Client: This minibinder is aimed at RhaR, the bacterial transcriptional activator of the L-rhamnose operon. How does it sit?

The target sequence: MLRETLIYASLVKLMTRHGRTAPQADQPLSALRPLLLVKEFLDDFPQADVSLEELAQLAGLSPFHLVRTFQKQFGLPPHAYQIQARLRLAKTLLKQGVSISETAQECGFHDQSHLHRHFKKALGITPKQYARP

The starting binder: SAEALRRLIRILRERGPEMTSDEILRIIEDYLRSEGYEAKRSLDGEVLFASKNGRGLAVAANNEEAFEANVRFFEEELRAQ

Predicted complex (target, then binder):
């Protein structure tokens, strides 16, 4: 999960052929864009097994800086944000009749117990209770 | 597949200098999808996100250094096969 994943994340550093990377003249939102890229990735692929280092590379920040600024901007650190996104997916799968075990796997939770703990903490009921018609 | 990867590298090397970043991302997206990745663009369209089997990837096309890095990355992938 380590260096090979980091290598894939390094492909984020691209440019236009004519210097389209020079939006320096007006930057009220430039500090926000890196954080939005991380948020958007986690929204689109919550099941992904990505490290903090990889998310930081996506943002062009150090891991420490990403955690601090992401939490300041969105109210929680990136890994906690990802758990919430995974839970949103889990709710959808459970209502579609996907088993609790398969739901945990598809959402990227380590196992059914991992899903159960987070799900109950966030929603106040168990995945089994939620899946009832 | 090695054949699909060779085709991607050839396209990038032969046509890439004349392609827009959007065209580059589309070709990379087509390759990744053919290899089983799910893929989506960022809201501004400038980054391609992808995932397969828990593996996450983000690709942007915006400069010559990135172009060279893309080609080098895929060439290393080919050698690993």
């Amino acid at each position: 999960m380590l260096r090979e994943t980091l290598i894939y994340a390094s492909l984020v550093k691209l440019m236009t052929r004519h210097g389209r990377t020079a939006p320096q003249a007006d930057q009220p939102l430039s500090a926000l864009r890196p954080l939005l890229l991380v948020k958007e990735f986690l929204d689109d692929f919550p099941q992904a097994d990505v490290s903090l280092e990889e998310l930081a590379q996506l943002a062009g920040l150090s891991p420490f800086h990403l955690v601090r600024t992401f939490q300041k901007q969105f109210g929680l650190p990136p890994h906690a944000y990802q758990i919430q996104a995974r839970l949103r997916l889990a709710k959808t799968l459970l209502k579609q009749g996907v088993s609790i075990s398969e739901t945990a796997q598809e959402c990227g939770f380590h196992d059914q117990s991992h899903l159960h703990r987070h799900f109950k903490k966030a929603l106040g009921i168990t995945p089994k209770q939620y899946a009832r018609p | 597949s090695a054949e699909a990867l060779r085709r991607l590298i050839r396209i990038l090397r032969e046509r890439g200098p004349e392609m827009t970043s959007d065209e580059i991302l589309r070709i990379i997206e087509d390759y990744l999808r053919s290899e089983g990745y799910e893929a989506k663009r960022s809201l501004d369209g400038e980054v391609l996100f992808a995932s397969k089997n828990g593996r996450g990837l983000a690709v942007a096309a915006n400069n010559e250094e990135a172009f060279e890095a893309n080609v080098r990355f895929f060439e290393e992938e080919l050698r690993a096969q």

Consultant: All structures and binding effects here come from computation, not measurement. The binder's Phe49, on its second strand, lies against the target's Leu37, Glu40, Phe41 and Phe45. Binder Glu38, Lys40 and Ser51 also meet that Phe45, while binder Asp44 and Glu46 form salt bridges with target Arg33. The backbones of binder Leu43 and Gly54 hydrogen-bond to target Glu40 and Asp49, respectively. Farther along, the binder touches target Tyr8, Val12 and Met15.

Client: What happens with V59F and N63D?

Consultant: This variant comes out behind in the prediction. On the third strand, Val59 only grazes target Val12, whereas Phe59 rests on Ala9. Loop residue 63 gives up target Met15 and, as aspartate, merely brushes Lys13. The binder repositions and gains backbone bonds to target Ile7, so neither mutation can be blamed alone.

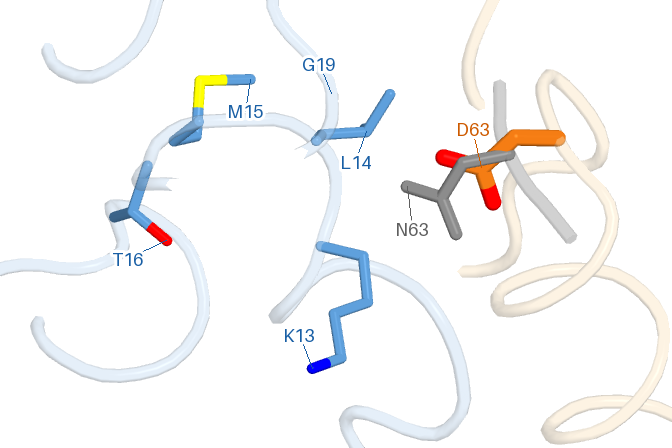
N63D near target Lys13, Leu14 and Met15, with the old side chain gray, the new one orange and target residues blue. In every panel, a dashed line is a polar contact in that particular model; the text follows the consensus of the predictions, so the two can differ.

Client: And S51Y with A66S?

Consultant: The prediction puts it ahead, making it the best design so far. On the second strand, Ser51 reaches only target Phe45, but tyrosine's broad ring also covers Gln47 and Ala48. In the third helix, residue 66 loses a faint touch on target Lys13. The wider packing is the likelier cause, though the mutations arrive together.

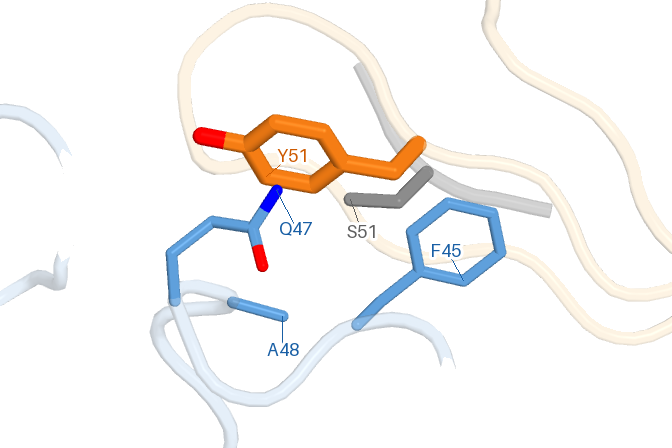
S51Y beside target Phe45, Gln47 and Ala48.

Client: How about L43R, A60N and N70V?

Consultant: They come out about level with the best design so far and are not kept. In a shifted pose, Arg43 retains the backbone bond to target Glu40 but loses leucine's packing, and forms no salt bridge despite its charge. Asn60 only skims the target, and residue 70 makes no lasting contact either way.

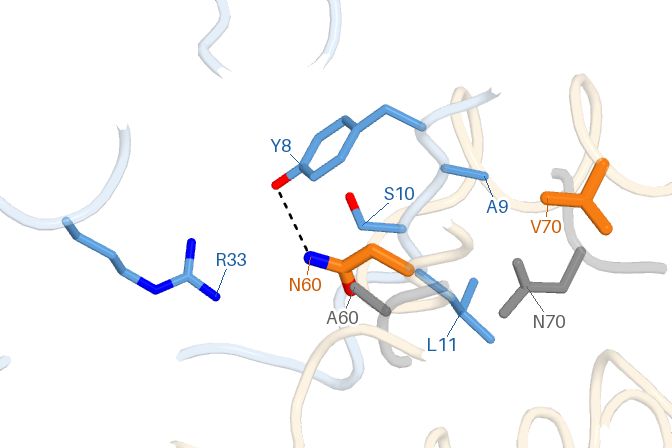
A60N and N70V with target Tyr8, Ala9, Ser10, Leu11 and Arg33.

Client: What about E38M, R55Y, L57I and N62Y?

Consultant: That variant falls far behind, with no reliable placement predicted. Beforehand, Glu38 rests on target Phe45 and Arg55 on Glu4, while Leu57 and Asn62 hardly reach the target. There are no trustworthy new contacts to single out a cause.

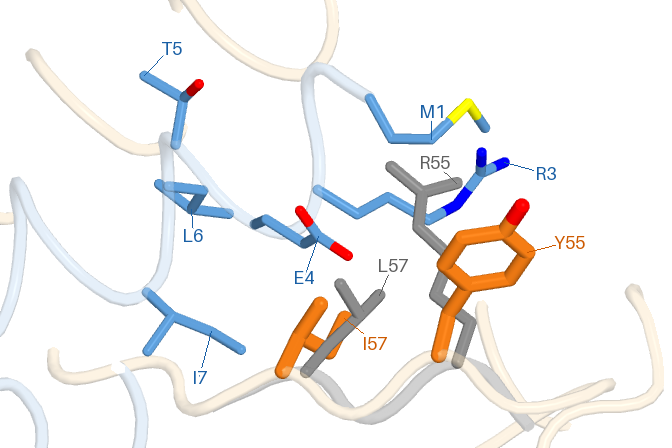
R55Y and L57I by the target's Met1 and Arg3 through Ile7.

Client: Suppose we take Y51F, E65P and A69G.

Consultant: It comes out behind in the prediction. Phe51 covers the same target residues as tyrosine, while residues 65 and 69 lose light touches on target Lys13 and Ser10. Proline and glycine both tend to destabilize helices, so the third helix may suffer, although the missing tyrosine hydroxyl could matter too.

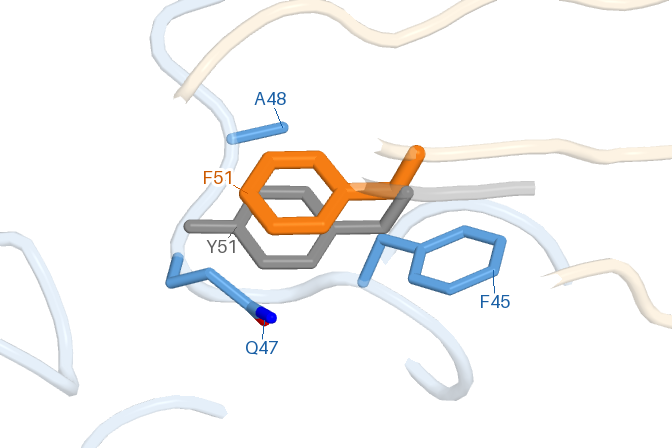
Y51F against target Phe45, Gln47 and Ala48.

Client: Where do L43F, A58T and N63F land?

Consultant: Behind the best design so far. Phe43 extends its reach to target Leu36 and Leu37, Thr58 settles against target Phe41 and Leu58, and Phe63 finds no partner. The binder moves, its Lys40 pairs with target Asp44, and its Phe49 leaves Leu37. The added bulk may disturb the existing fit.

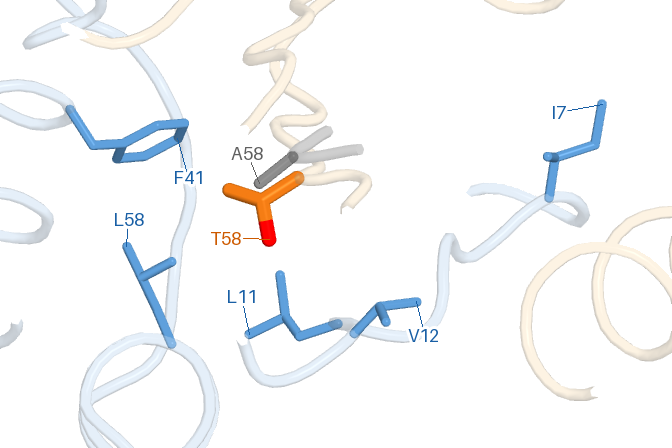
A58T among target Ile7, Leu11, Val12, Phe41 and Leu58.

Client: What do D44W and G54H do?

Consultant: The prediction is essentially unchanged, and they are not carried forward. Trp44 forfeits the salt bridge to target Arg33, and binder Leu43 stops packing on Glu40. Meanwhile His54 keeps the backbone bond to target Asp49 and adds Thr5, and binder Lys40 pairs with target Asp44. Gains and losses may cancel.

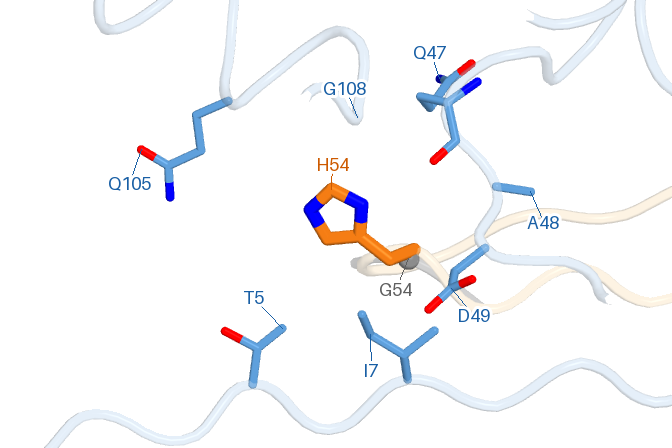
G54H near target Thr5, Gln47, Ala48 and Asp49.

Client: And A58T alongside N62L and S66G?

Consultant: These come out far behind in the prediction. The pose changes, and Thr58 lies on target Leu58, where alanine lightly touches several residues. Neither Leu62 nor Gly66 holds a contact. Threonine's branching or a glycine-loosened helix could contribute, but the contacts don't explain so large a drop.

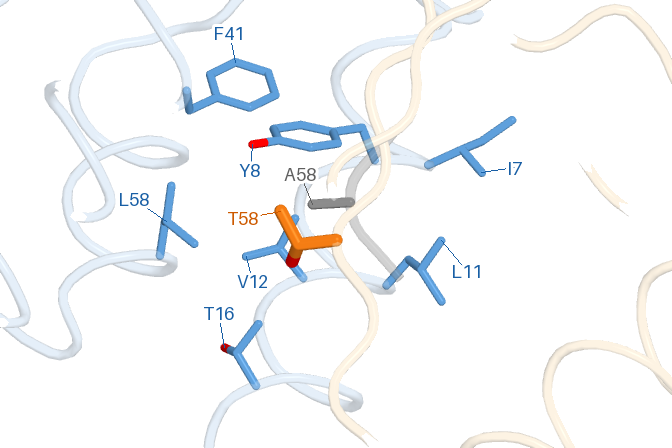
A58T with target Leu11, Phe41 and Leu58 nearby.

Client: How do V47S, F49Q, A58E and F73Y fare?

Consultant: They end up far behind, and no dependable binding arrangement is predicted. Val47 and Phe49 ordinarily cover target Leu37, with Phe49 also on Phe41 and Phe45. Polar replacements plausibly suit that greasy surface poorly, as would a charge at 58 near the target's leucines. Phe73 has no stable contact to lose here.

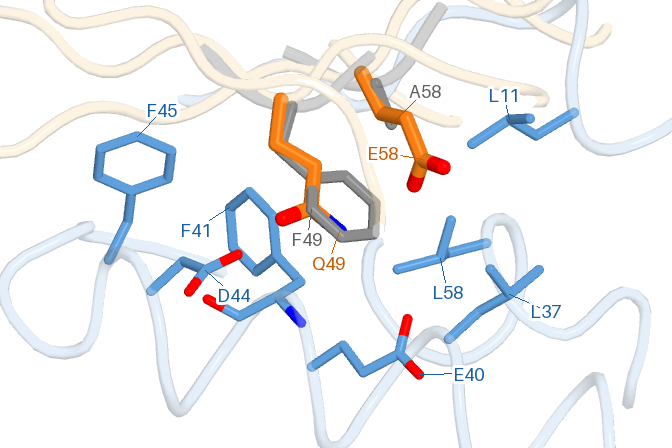
F49Q and A58E, laid onto the earlier design's pose, near target Leu11, Leu37, Phe41, Phe45 and Leu58.

Client: What about L43V, G54K and N70T?

Consultant: This variant comes out ahead in the prediction and becomes the best design so far. Val43 keeps both the packing and the backbone bond at target Glu40, Lys54 keeps the backbone bond to Asp49, and Thr70 stays off the interface. The binder shifts and its Phe49 loses Leu37, so the contacts leave the gain unexplained.

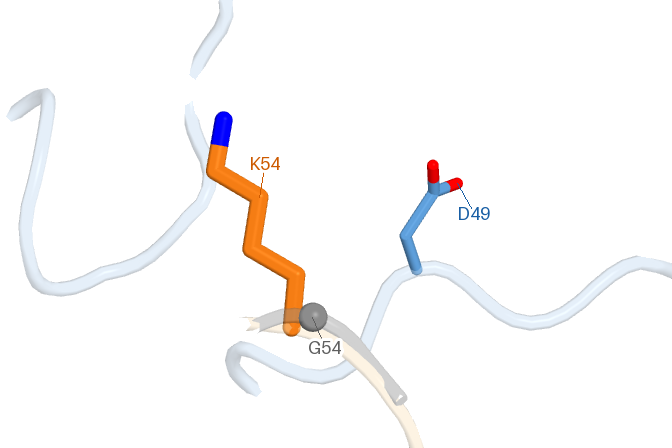
G54K beside target Asp49.

Client: And R55P with S66N?

Consultant: The prediction places it far behind. Pro55 removes a positive charge near target Arg3 and rests on Glu4 and Thr5, while Asn66 grazes Leu14. As the pose shifts, binder Lys54 trades its backbone bond with target Asp49 for side-chain packing and a salt bridge. Proline's rigid ring may distort the neighboring backbone, a loss the charge pair apparently cannot offset.

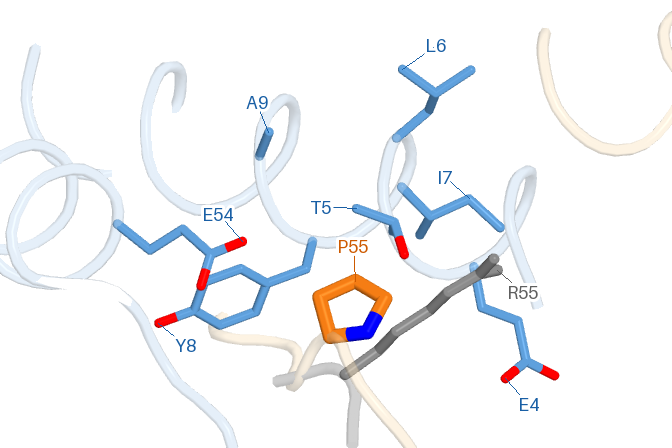
R55P near target Glu4 and Thr5, with the old binder laid onto the new pose.

Client: What comes of V43A, L57K and E77S?

Consultant: They come out far behind as well. Ala43 keeps its backbone bond but no longer packs on target Glu40, probably being too short. Leu57 skims target Ile7 and Phe41, whereas Lys57 lies along Leu6 and Ile7, bringing charge to nonpolar neighbors. Ser77 contacts nothing steadily. The binder shifts, and pairing its Lys40 with target Asp44 does not rescue it.

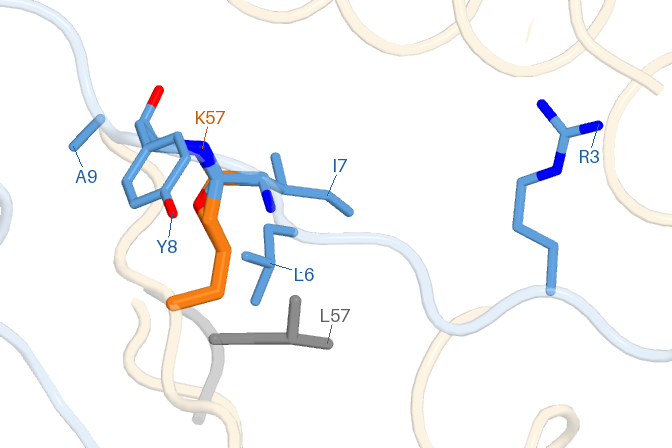
L57K near target Arg3, Leu6 and Ile7.

Client: How about V43L, N62S and S66A?

Consultant: It's roughly a tie in the prediction, so the best design so far stays. Leu43 engages target Glu40 just as valine does, Ser62 has no partner, and Ala66 brushes target Lys13. Binder Phe49 regains Leu37 in an altered pose. Leucine and valine both seem acceptable at 43.

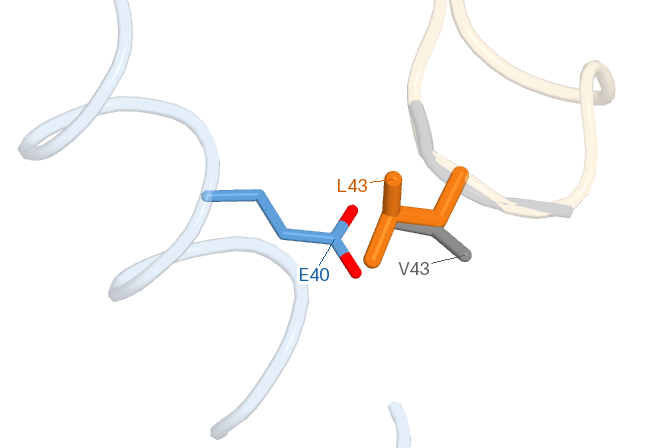
V43L next to target Glu40.

Client: What about A39D, D44I, A50W and N63Y?

Consultant: That set trails far behind, without a credible predicted pose. Ile44 cannot form aspartate's salt bridge to target Arg33, but D44W loses that too in a variant that holds level. Charge or bulk replacing the strand alanines that border target Phe45 may matter more. Asn63 has no regular contact beforehand.

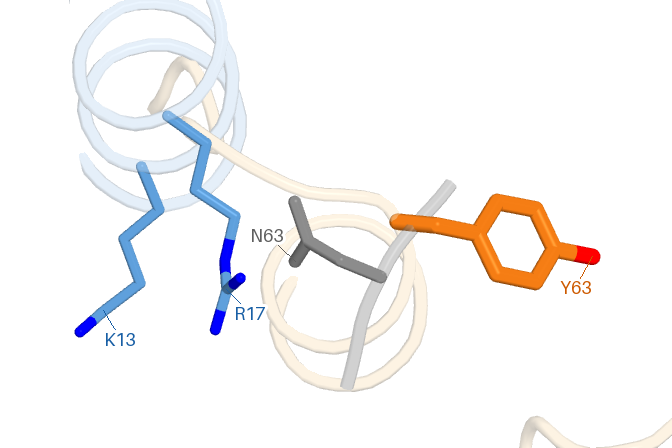
N63Y, laid onto the earlier design's pose, near target Lys13 and Arg17.

Client: And K54Y with F73M?

Consultant: The pair comes out far behind, and the prediction cannot place the binder with confidence. Lys54 bonds to target Asp49 through its backbone, which tyrosine could in principle do, and Phe73 has no persistent target contact here. Those contacts don't account for the result.

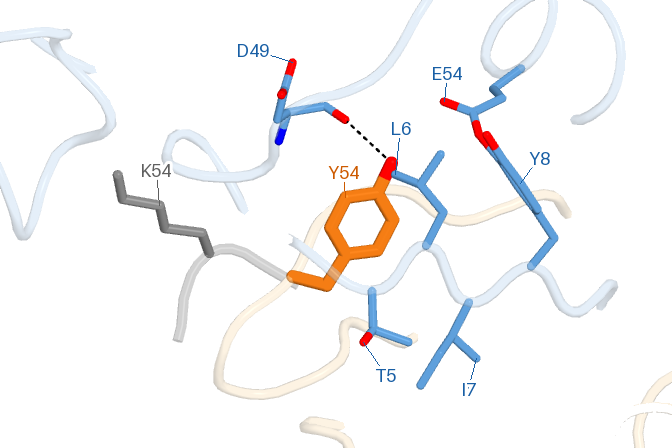
K54Y with target Thr5 through Tyr8, Asp49 and Glu54.

Client: What of E46V, F49H, S66W and F74W?

Consultant: Far behind in the prediction, with no trustworthy pose. Val46 cannot make the salt bridge to target Arg33, and His49 offers a smaller, more polar ring where phenylalanine meets target Phe41 and Phe45. That echoes the F49Q variant, but the tryptophans, replacing helix residues without stable target contacts, could also strain the fold.

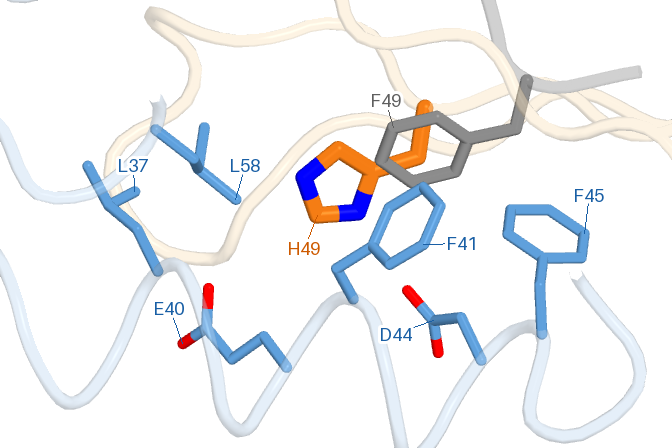
F49H facing target Leu37, Glu40, Phe41, Phe45 and Leu58.

Client: How do E38Q, E46G, V59F and A80R do?

Consultant: They come out ahead in the prediction, giving a new best design so far. Gln38 stays on target Phe45, Gly46 gives up its salt bridge to Arg33, Phe59 grazes Leu11, and Arg80 is away from the interface. Binder Phe49 adds target Leu37 and Leu58, and binder Lys40 pairs with target Asp44. Better seating of Phe49 may explain the gain, though no single mutation can claim it.

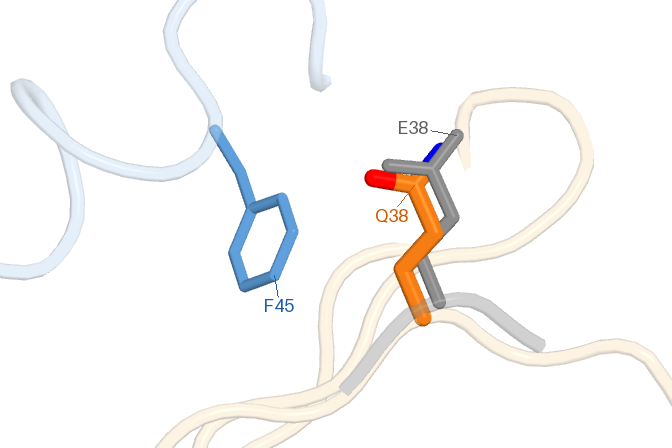
E38Q beside target Phe45.

Client: And V43I, K54L and R55S?

Consultant: This variant comes out far behind, with no convincing pose predicted. The original residues hold target Glu40, Asp49 and Thr5, respectively. Isoleucine is a modest change, so removing neighboring positive charges near the target's Asp49 may matter more, but that remains a guess.

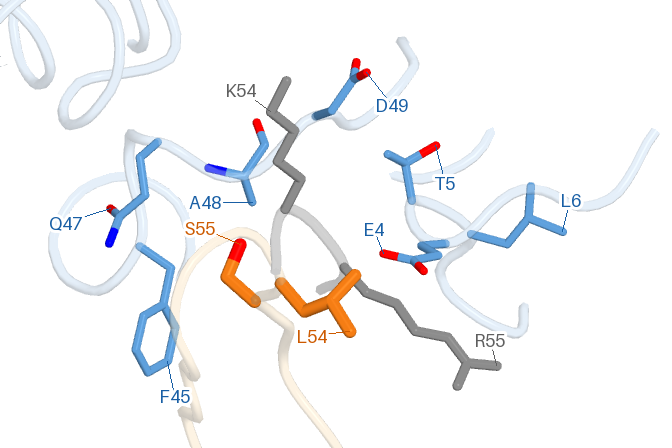
R55S and K54L, laid onto the earlier design's pose, near target Glu4, Thr5 and Asp49.

Client: Which design is best overall?

Consultant: The one combining E38Q, L43V, E46G, S51Y, G54K, V59F, A66S, N70T and A80R. It comes out far ahead of the start in the prediction, with a confidently modelled interface.

Its sequence: SAEALRRLIRILRERGPEMTSDEILRIIEDYLRSEGYQAKRSVDGGVLFAYKNKRGLAFAANNEESFEATVRFFEEELRRQ

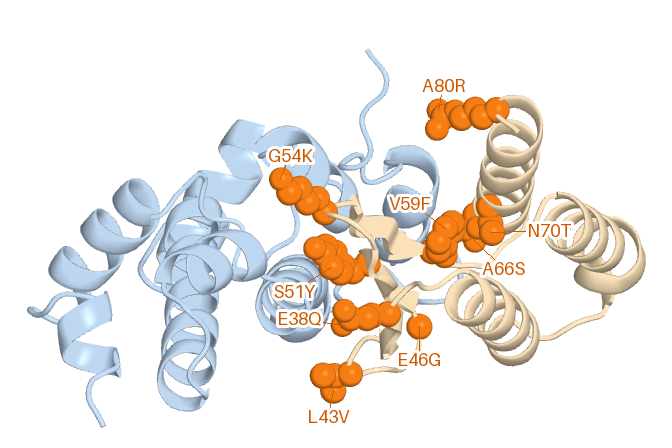
The whole final complex, with the target pale blue, the binder pale orange and side chains that differ from the start as orange spheres.

Client: So what does this target want from a binder?

Consultant: The predictions favor hydrophobic cover of the target's Leu37, Phe41, Phe45 and Leu58, centered on binder Phe49 with Val47 alongside. They favor tyrosine at 51, spanning target Phe45, Gln47 and Ala48, and valine or leucine at 43 against target Glu40. Backbone bonds from 43 to Glu40 and from 54 to Asp49 flank this patch, with lysine the preferred residue at 54.

Around the edge, binder Lys40, Asp44 and Glu65 pair with target Asp44, Arg33 and Arg17, respectively, though the bridges to Arg33 each seem dispensable. Binder Arg55, Ala69 and Phe73 rest on target Thr5, Ser10 and Tyr8.

With the caveat that mutations come in groups, the predictions argue against polar residues at 47 and 49, threonine at 58, tyrosine or leucine at 54, replacing Arg55, and proline or glycine within the third helix.